# Designing a minibinder for ribosomal-protein-alanine N-acetyltransferase

Our target is ribosomal-protein-alanine N-acetyltransferase from Alphaproteobacteria.

Target sequence: MSFWWFWTQPPVVEEALDEDLPKIADIHSASFKHSWNTQELARMKAQDGTIFLVARRASPYGTRAPLGFLVLRMAADEAEVITVAVSPRQRGRGIGKKLMEAGLRRLYRERCKHLFLEVDAANETAVLLYRSLGFKEVGQRKGYYSASGGDGTALVMRIDLR

Starting binder: MLKRVRASKGKLRIDPDTLEVEPAEVEFEGRIIEVGPTMTPLEEPYYAVPARFADTGQEVELLVSPLGFLLKVQPKN

Every structure and binding outcome here is a computational prediction, not a measurement.

## 1. p.Phe69Tyr

Our reference, the best design so far, is initially the starting binder. Its loop residue Phe69 rests against target Arg73, Met74 and Ala75. The change is predicted to destabilize the complex, so we discard it. Tyrosine loses Met74, and binder Leu70 loses its backbone hydrogen bond to target Arg73. The added hydroxyl may shift the ring.

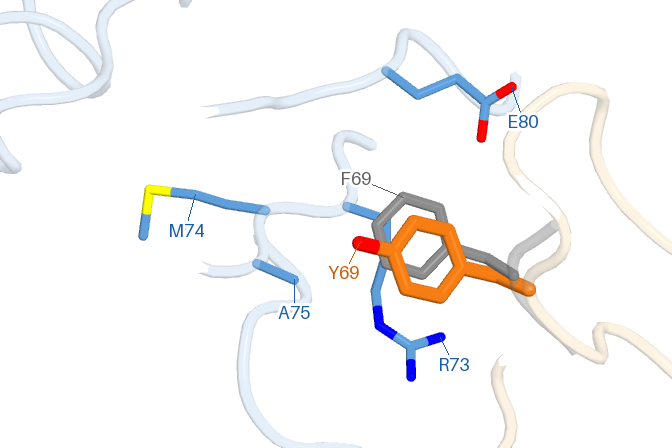
Here is p.Phe69Tyr, old side chain gray and new orange, with target Arg73, Met74, Ala75 and Glu80 in blue. Only one of the repeated predictions is pictured each time, with dashes for its possible hydrogen bonds; a bond that most other predictions lack is treated as absent in the text.

## 2. p.Leu70Ser

Next door, binder Leu70 makes that backbone bond to target Arg73. In silico, serine looks like a major downgrade. No reliable binding arrangement emerges. Serine has the same backbone, so perhaps leucine's bulk holds the loop in shape.

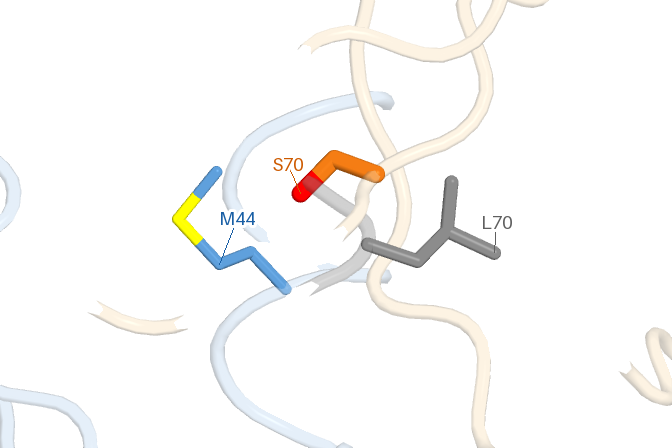
We see p.Leu70Ser overlaid on the reference pose, near target Met44.

## 3. p.Leu19Met + p.Pro45Ile + p.Leu70Lys

In the binder's loops, Leu19 touches target Tyr144, Pro45 touches Glu118, and Leu70 bonds to Arg73. The prediction classes this trio as strongly affinity-reducing. The model cannot place it convincingly. Losing Leu70 is a suspect, but the changes are inseparable here.

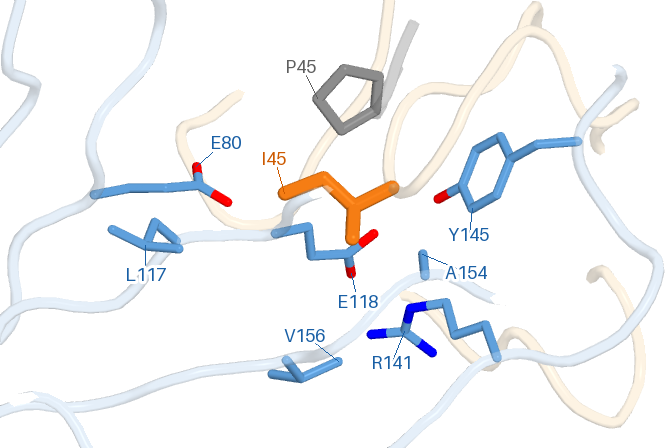
The overlay on the reference pose shows p.Pro45Ile near target Glu118, Arg141 and Tyr145.

## 4. p.Leu42Phe

Leu42, in the binder's third strand, has no consistent target contact. By prediction, this variant may well bind far more tightly, and it becomes the reference. Phe42 only grazes target Tyr144, but binder Glu44 now packs against Tyr144 and Tyr145, and binder Lys9 against Ala75. Binder Glu43 gives up its salt bridge to target Lys33. The benefit is probably indirect, with the ring repositioning its neighbors.

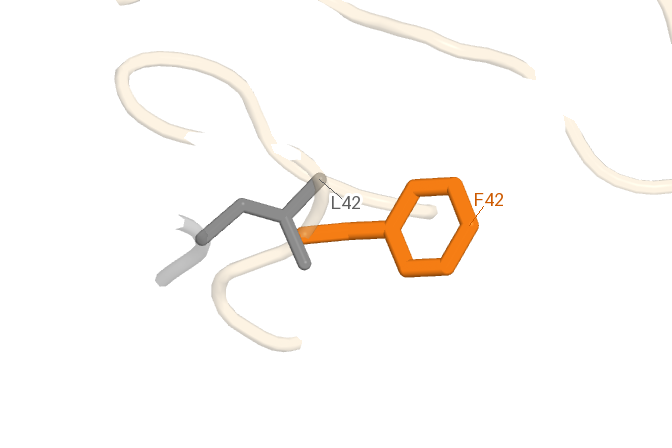
This is p.Leu42Phe, with no target residue near enough to draw.

## 5. p.Leu71Val

Leu71, in the binder's sixth strand, lies against target Trp36 and Ile82, and its backbone bonds to Gln47. Valine is predicted to be unfavorable for binding, and we keep leucine. Only the Trp36 contact survives, and binder Leu63 slips off that same ring. Valine may be too short to bridge this hydrophobic patch in its present setting.

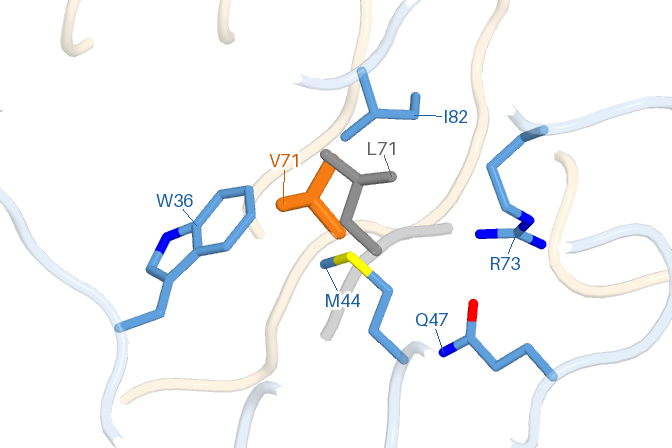
We view p.Leu71Val among target Trp36, Met44, Gln47, Arg73 and Ile82.

## 6. p.Ala48Leu

Ala48, in the binder's fourth strand, makes no lasting target contact. With leucine, predicted affinity moves downward, so alanine stays. Leucine makes no contact either, yet binder Glu44 and Pro45 let go of target Tyr144, while binder Phe42 and Glu43 engage His34. Extra bulk plausibly displaces this stretch.

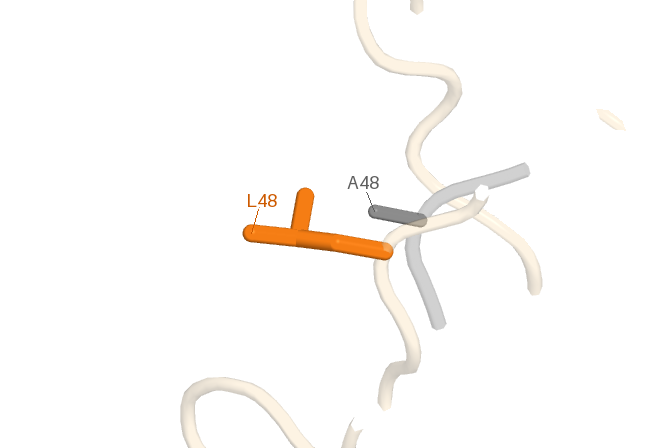
This is p.Ala48Leu, with no target residue in drawing range.

## 7. p.Pro45Val + p.Leu70Gln + p.Leu71Ile

The backbones of binder Pro45, Leu70 and Leu71 bond to target Tyr144, Arg73 and Gln47 respectively, and Leu71 also covers Trp36 and Ile82. The combination greatly destabilizes the modelled complex. We get no trustworthy pose to inspect, though losing one is common to all three designs replacing Leu70.

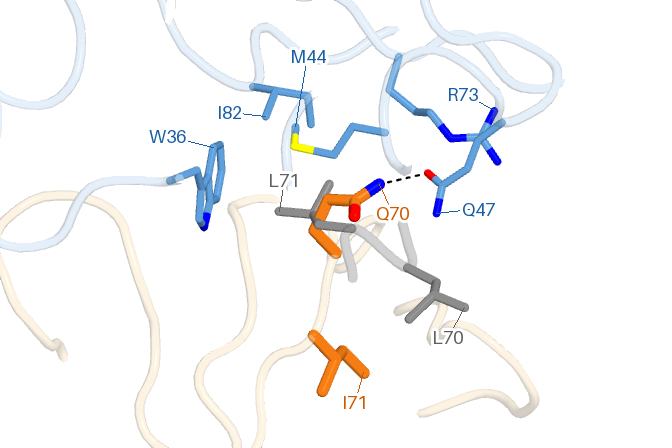
Here are p.Leu70Gln and p.Leu71Ile, near target Trp36, Gln47, Arg73 and Ile82.

## 8. p.Tyr47His

Tyr47, in the binder's fourth strand, leans on target Tyr144. Computationally, histidine looks like a steep downgrade. It still touches Tyr144 and adds a hydrogen bond, but binder Pro41, Glu44 and Tyr46 all lose contacts with that residue. The larger ring probably helps organize this whole cluster.

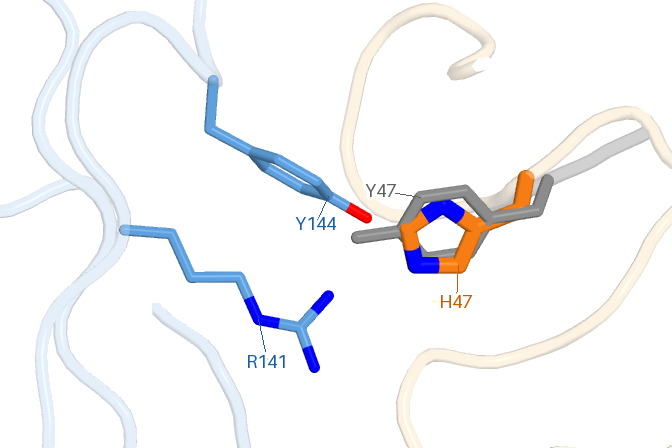
We see p.Tyr47His beside target Arg141 and Tyr144.

## 9. p.Gly10Glu + p.Pro45Gly + p.Leu67Phe

These are all binder loop positions. Gly10 brushes target Arg73, Pro45 bonds to Tyr144, and Leu67 packs against Glu80 and Phe116, with a backbone bond to Glu80. The predicted classification is strongly affinity-reducing. Phe67 adds target Glu78 and Glu10 still just brushes Arg73, but Gly45 loses the Tyr144 bond and binder Glu44 leaves target Tyr144 and Tyr145. Glycine's flexibility may loosen that loop, though we cannot isolate it.

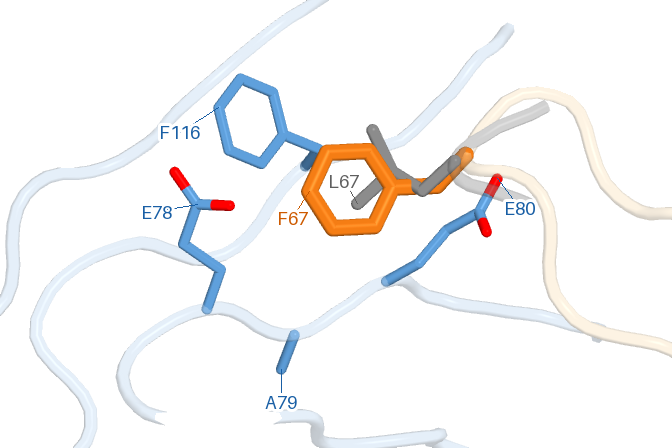
Here p.Leu67Phe sits by target Glu78, Ala79, Glu80 and Phe116.

## 10. p.Phe69Tyr

In the current reference, binder Phe69 contacts target Arg73, Met74, Ala75 and Glu80. The model suggests this variant may well bind far less tightly. Tyrosine bonds to the Ala75 backbone but again loses Met74, and binder Lys9 loses target Ala75. A new hydrogen bond apparently cannot repay the disturbed packing.

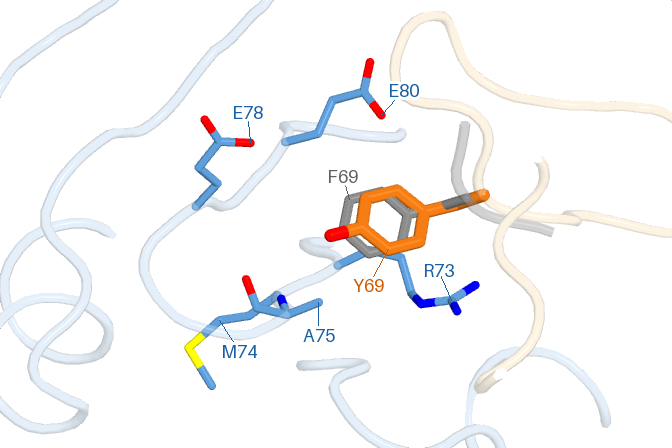
We see p.Phe69Tyr with target Arg73, Met74, Ala75, Glu78 and Glu80.

## 11. p.Pro66Asn

Binder loop residue Pro66 rests on target Glu118. Asparagine is predicted to be highly unfavorable. It keeps that contact and adds a backbone bond to target Glu80, so the contacts don't explain the result. Proline's rigidity may be what matters.

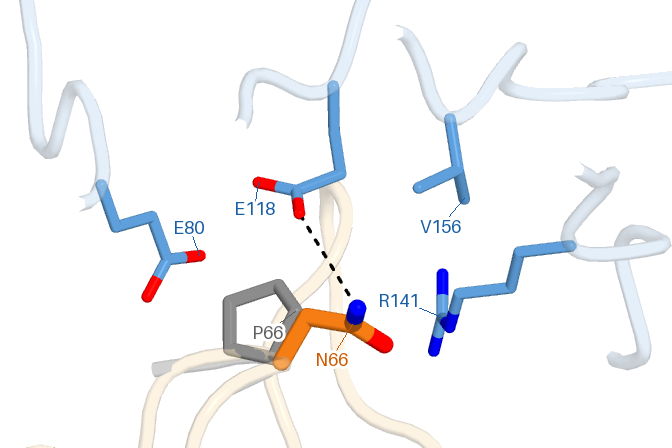
Here is p.Pro66Asn near target Glu80, Glu118, Arg141 and Val156.

## 12. p.Gly10Asn + p.Tyr46Phe + p.Leu67Arg

Binder Gly10 skims target Arg73, and Leu67 engages Glu80 and Phe116. Tyr46, in the binder's fourth strand, packs against target Trp36 and hydrogen-bonds to Tyr144 and the Ile82 backbone. Predicted affinity moves upward, and all three changes enter the reference.

Asn10 now bonds to target Gln47, as does binder Leu70's backbone. Phe46 gives up only the Ile82 bond. Arg67 keeps leucine's contacts and adds a salt bridge to target Glu78. A long, positive side chain should suit this acidic patch, but no single change can take the credit.

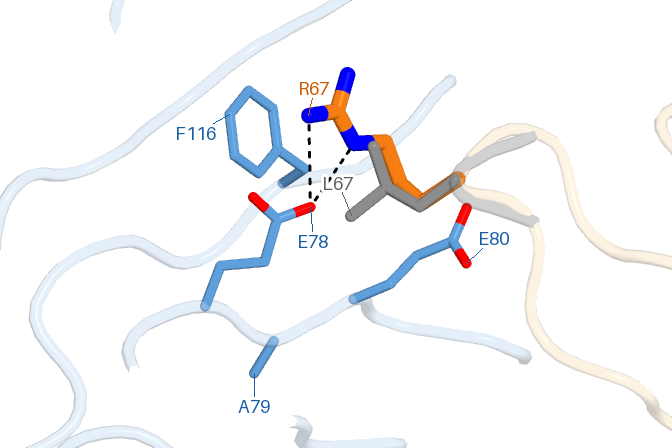
We see p.Leu67Arg beside target Glu78, Ala79, Glu80 and Phe116.

## 13. p.Glu43Lys + p.Arg67Lys + p.Leu71Ile

Binder Glu43, in the third strand, touches target His34. Arg67 pairs with target Glu78, and Leu71 covers Trp36 and Ile82. This set sharply destabilizes the predicted complex. All three positions keep their contacts, and Ile71 adds target Met44. However, binder Lys11 loses packing against target Ala75 and Glu78, and binder Lys72 against Met44, so the cost may fall on the neighbors.

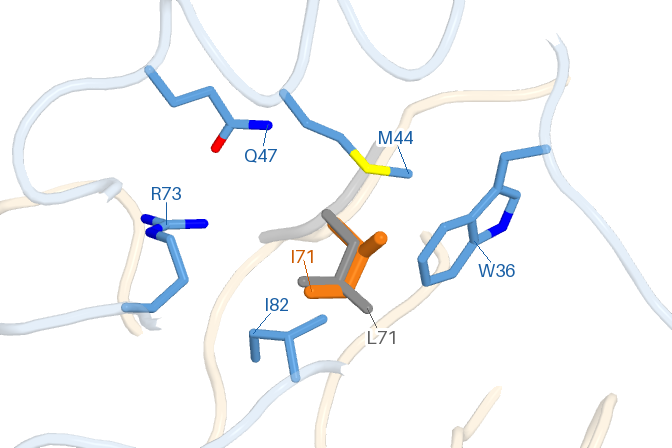
Here is p.Leu71Ile among target Trp36, Met44, Gln47, Arg73 and Ile82.

## 14. p.Pro41Trp + p.Glu44Lys + p.Pro66Arg

Binder Pro41, in the third strand, and Glu44, in the following loop, flank target Tyr144. Glu44 also meets Tyr145, and Pro66 meets Glu118. In silico, we get a substantial downgrade. Trp41 leaves Tyr144, and Lys44 loses Tyr145. Arg66 forms a salt bridge with Glu118 but crowds the positive target Arg141, which loses its bond to binder Tyr47. Repulsion and lost proline rigidity could both contribute.

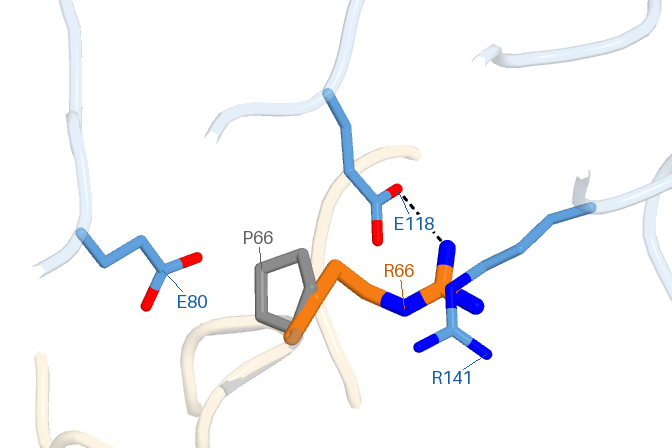
We see p.Pro66Arg with target Glu80, Glu118 and Arg141.

## 15. p.Leu71Val

Binder Leu71 still engages target Trp36, Ile82 and Gln47, now in our updated reference. Valine is classed as roughly affinity-neutral by the model, and leucine stays. Val71 loses Ile82 and Gln47 as before, but this time picks up target Met44, which may compensate. The same change can fare differently in a different background.

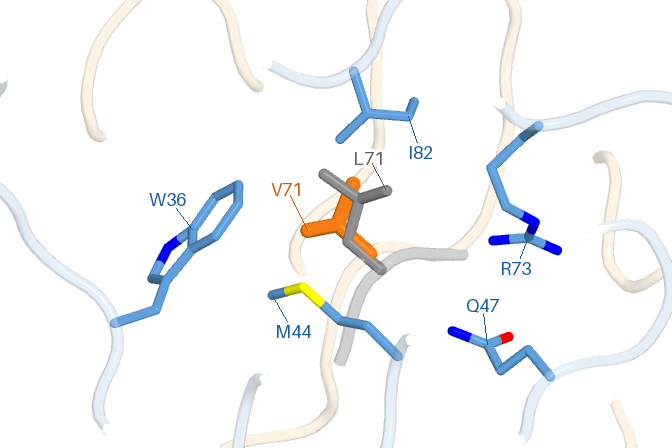
Here p.Leu71Val lies among target Trp36, Met44, Gln47, Arg73 and Ile82.

## 16. p.Glu44Gln

Binder Glu44 lies along target Tyr144 and Tyr145. Taken alone, this variant may well bind less tightly, the model says. Glutamine keeps both contacts, but binder Pro45 and Leu71 lose their backbone bonds to target Tyr144 and Gln47. The charge might help position the loop, although no salt bridge accounts for it.

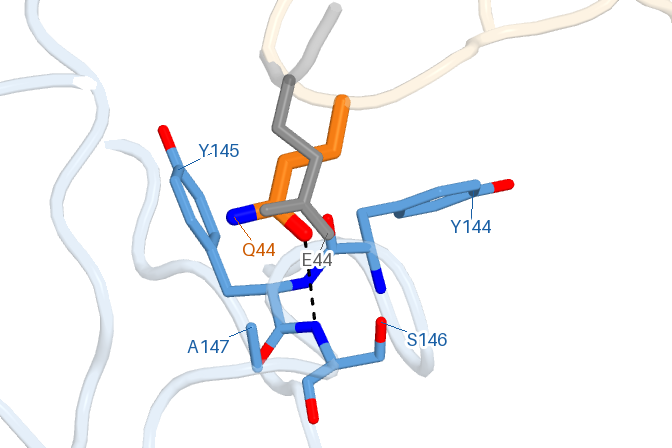
We see p.Glu44Gln beside target Tyr144, Tyr145, Ser146 and Ala147.

## 17. p.Glu29Asn + p.Glu43Leu + p.Arg67Lys

Binder loop residue Glu29 forms a salt bridge with target Arg43, while Glu43 touches His34 and Arg67 pairs with Glu78. The combination is computed to be very unfavorable. Leu43 and Lys67 retain their contacts, but neutral Asn29 hardly reaches Arg43, and binder Lys11 again loses packing against target Glu78. The broken salt bridge is one plausible contributor.

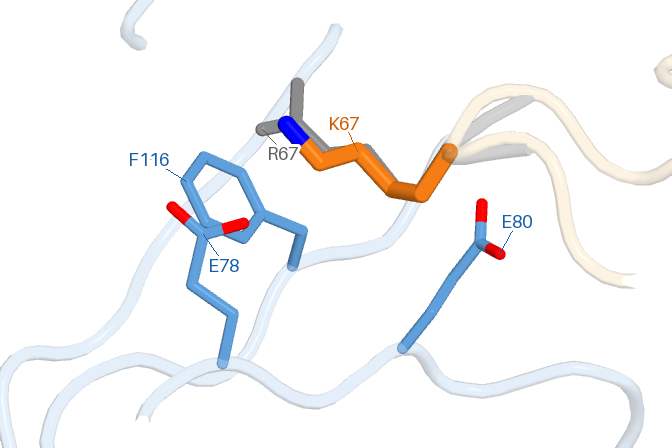
Here is p.Arg67Lys near target Glu78, Glu80 and Phe116.

## 18. p.Leu63Phe + p.Phe69Met + p.Leu71Glu

Binder Leu63, in the fifth strand, shares target Trp36 with Leu71, while Phe69 covers target Arg73 through Ala75 and Glu80. Predicted affinity drops steeply, and no credible pose remains. Putting glutamate against a hydrophobic patch is probably costly, though the other changes may matter too.

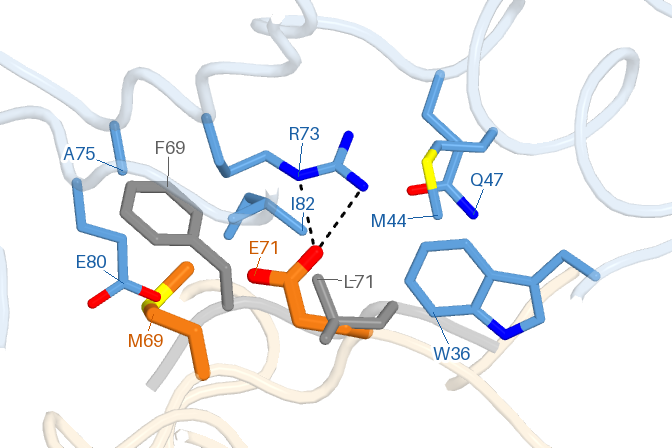
We see p.Leu71Glu and p.Phe69Met near target Trp36, Arg73, Ala75 and Ile82.

## What the predictions favor

The best overall is design 12, carrying p.Gly10Asn + p.Leu42Phe + p.Tyr46Phe + p.Leu67Arg. It has a confidently modelled interface and is predicted to bind far better than the start.

Final binder: MLKRVRASKNKLRIDPDTLEVEPAEVEFEGRIIEVGPTMTPFEEPFYAVPARFADTGQEVELLVSPRGFLLKVQPKN

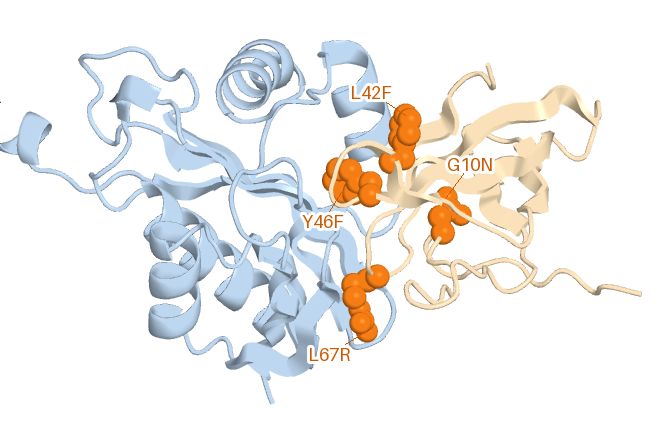
The final complex shows the target in pale blue, the binder in pale orange and the changed side chains as orange spheres.

The predictions favor hydrophobic side chains at binder positions 46, 63 and 71 against target Trp36, with Leu71 also reaching Ile82. Around target Tyr144, they favor keeping binder Pro41, Glu44, Pro45 and Tyr47, supported by phenylalanine at 42 and a small residue at 48. Along the target strand at Arg73 to Ala75, they prefer binder Phe69 and Leu70, with rigid Pro66 nearby at target Glu118.

The best design also matches charges, pairing binder Arg67 and Lys11 with target Glu78, Glu29 with Arg43, Lys72 with Glu40, and Lys9 with Asp48, although none of these pairs is tested alone.

The predictions argue against a hydroxyl on the ring at binder position 69, histidine at 47, bulk at 48 and polar replacements for Leu70. More tentatively, they discourage a charge at 71. Above all, they disfavor gaining one hydrogen bond at the expense of the packing around it.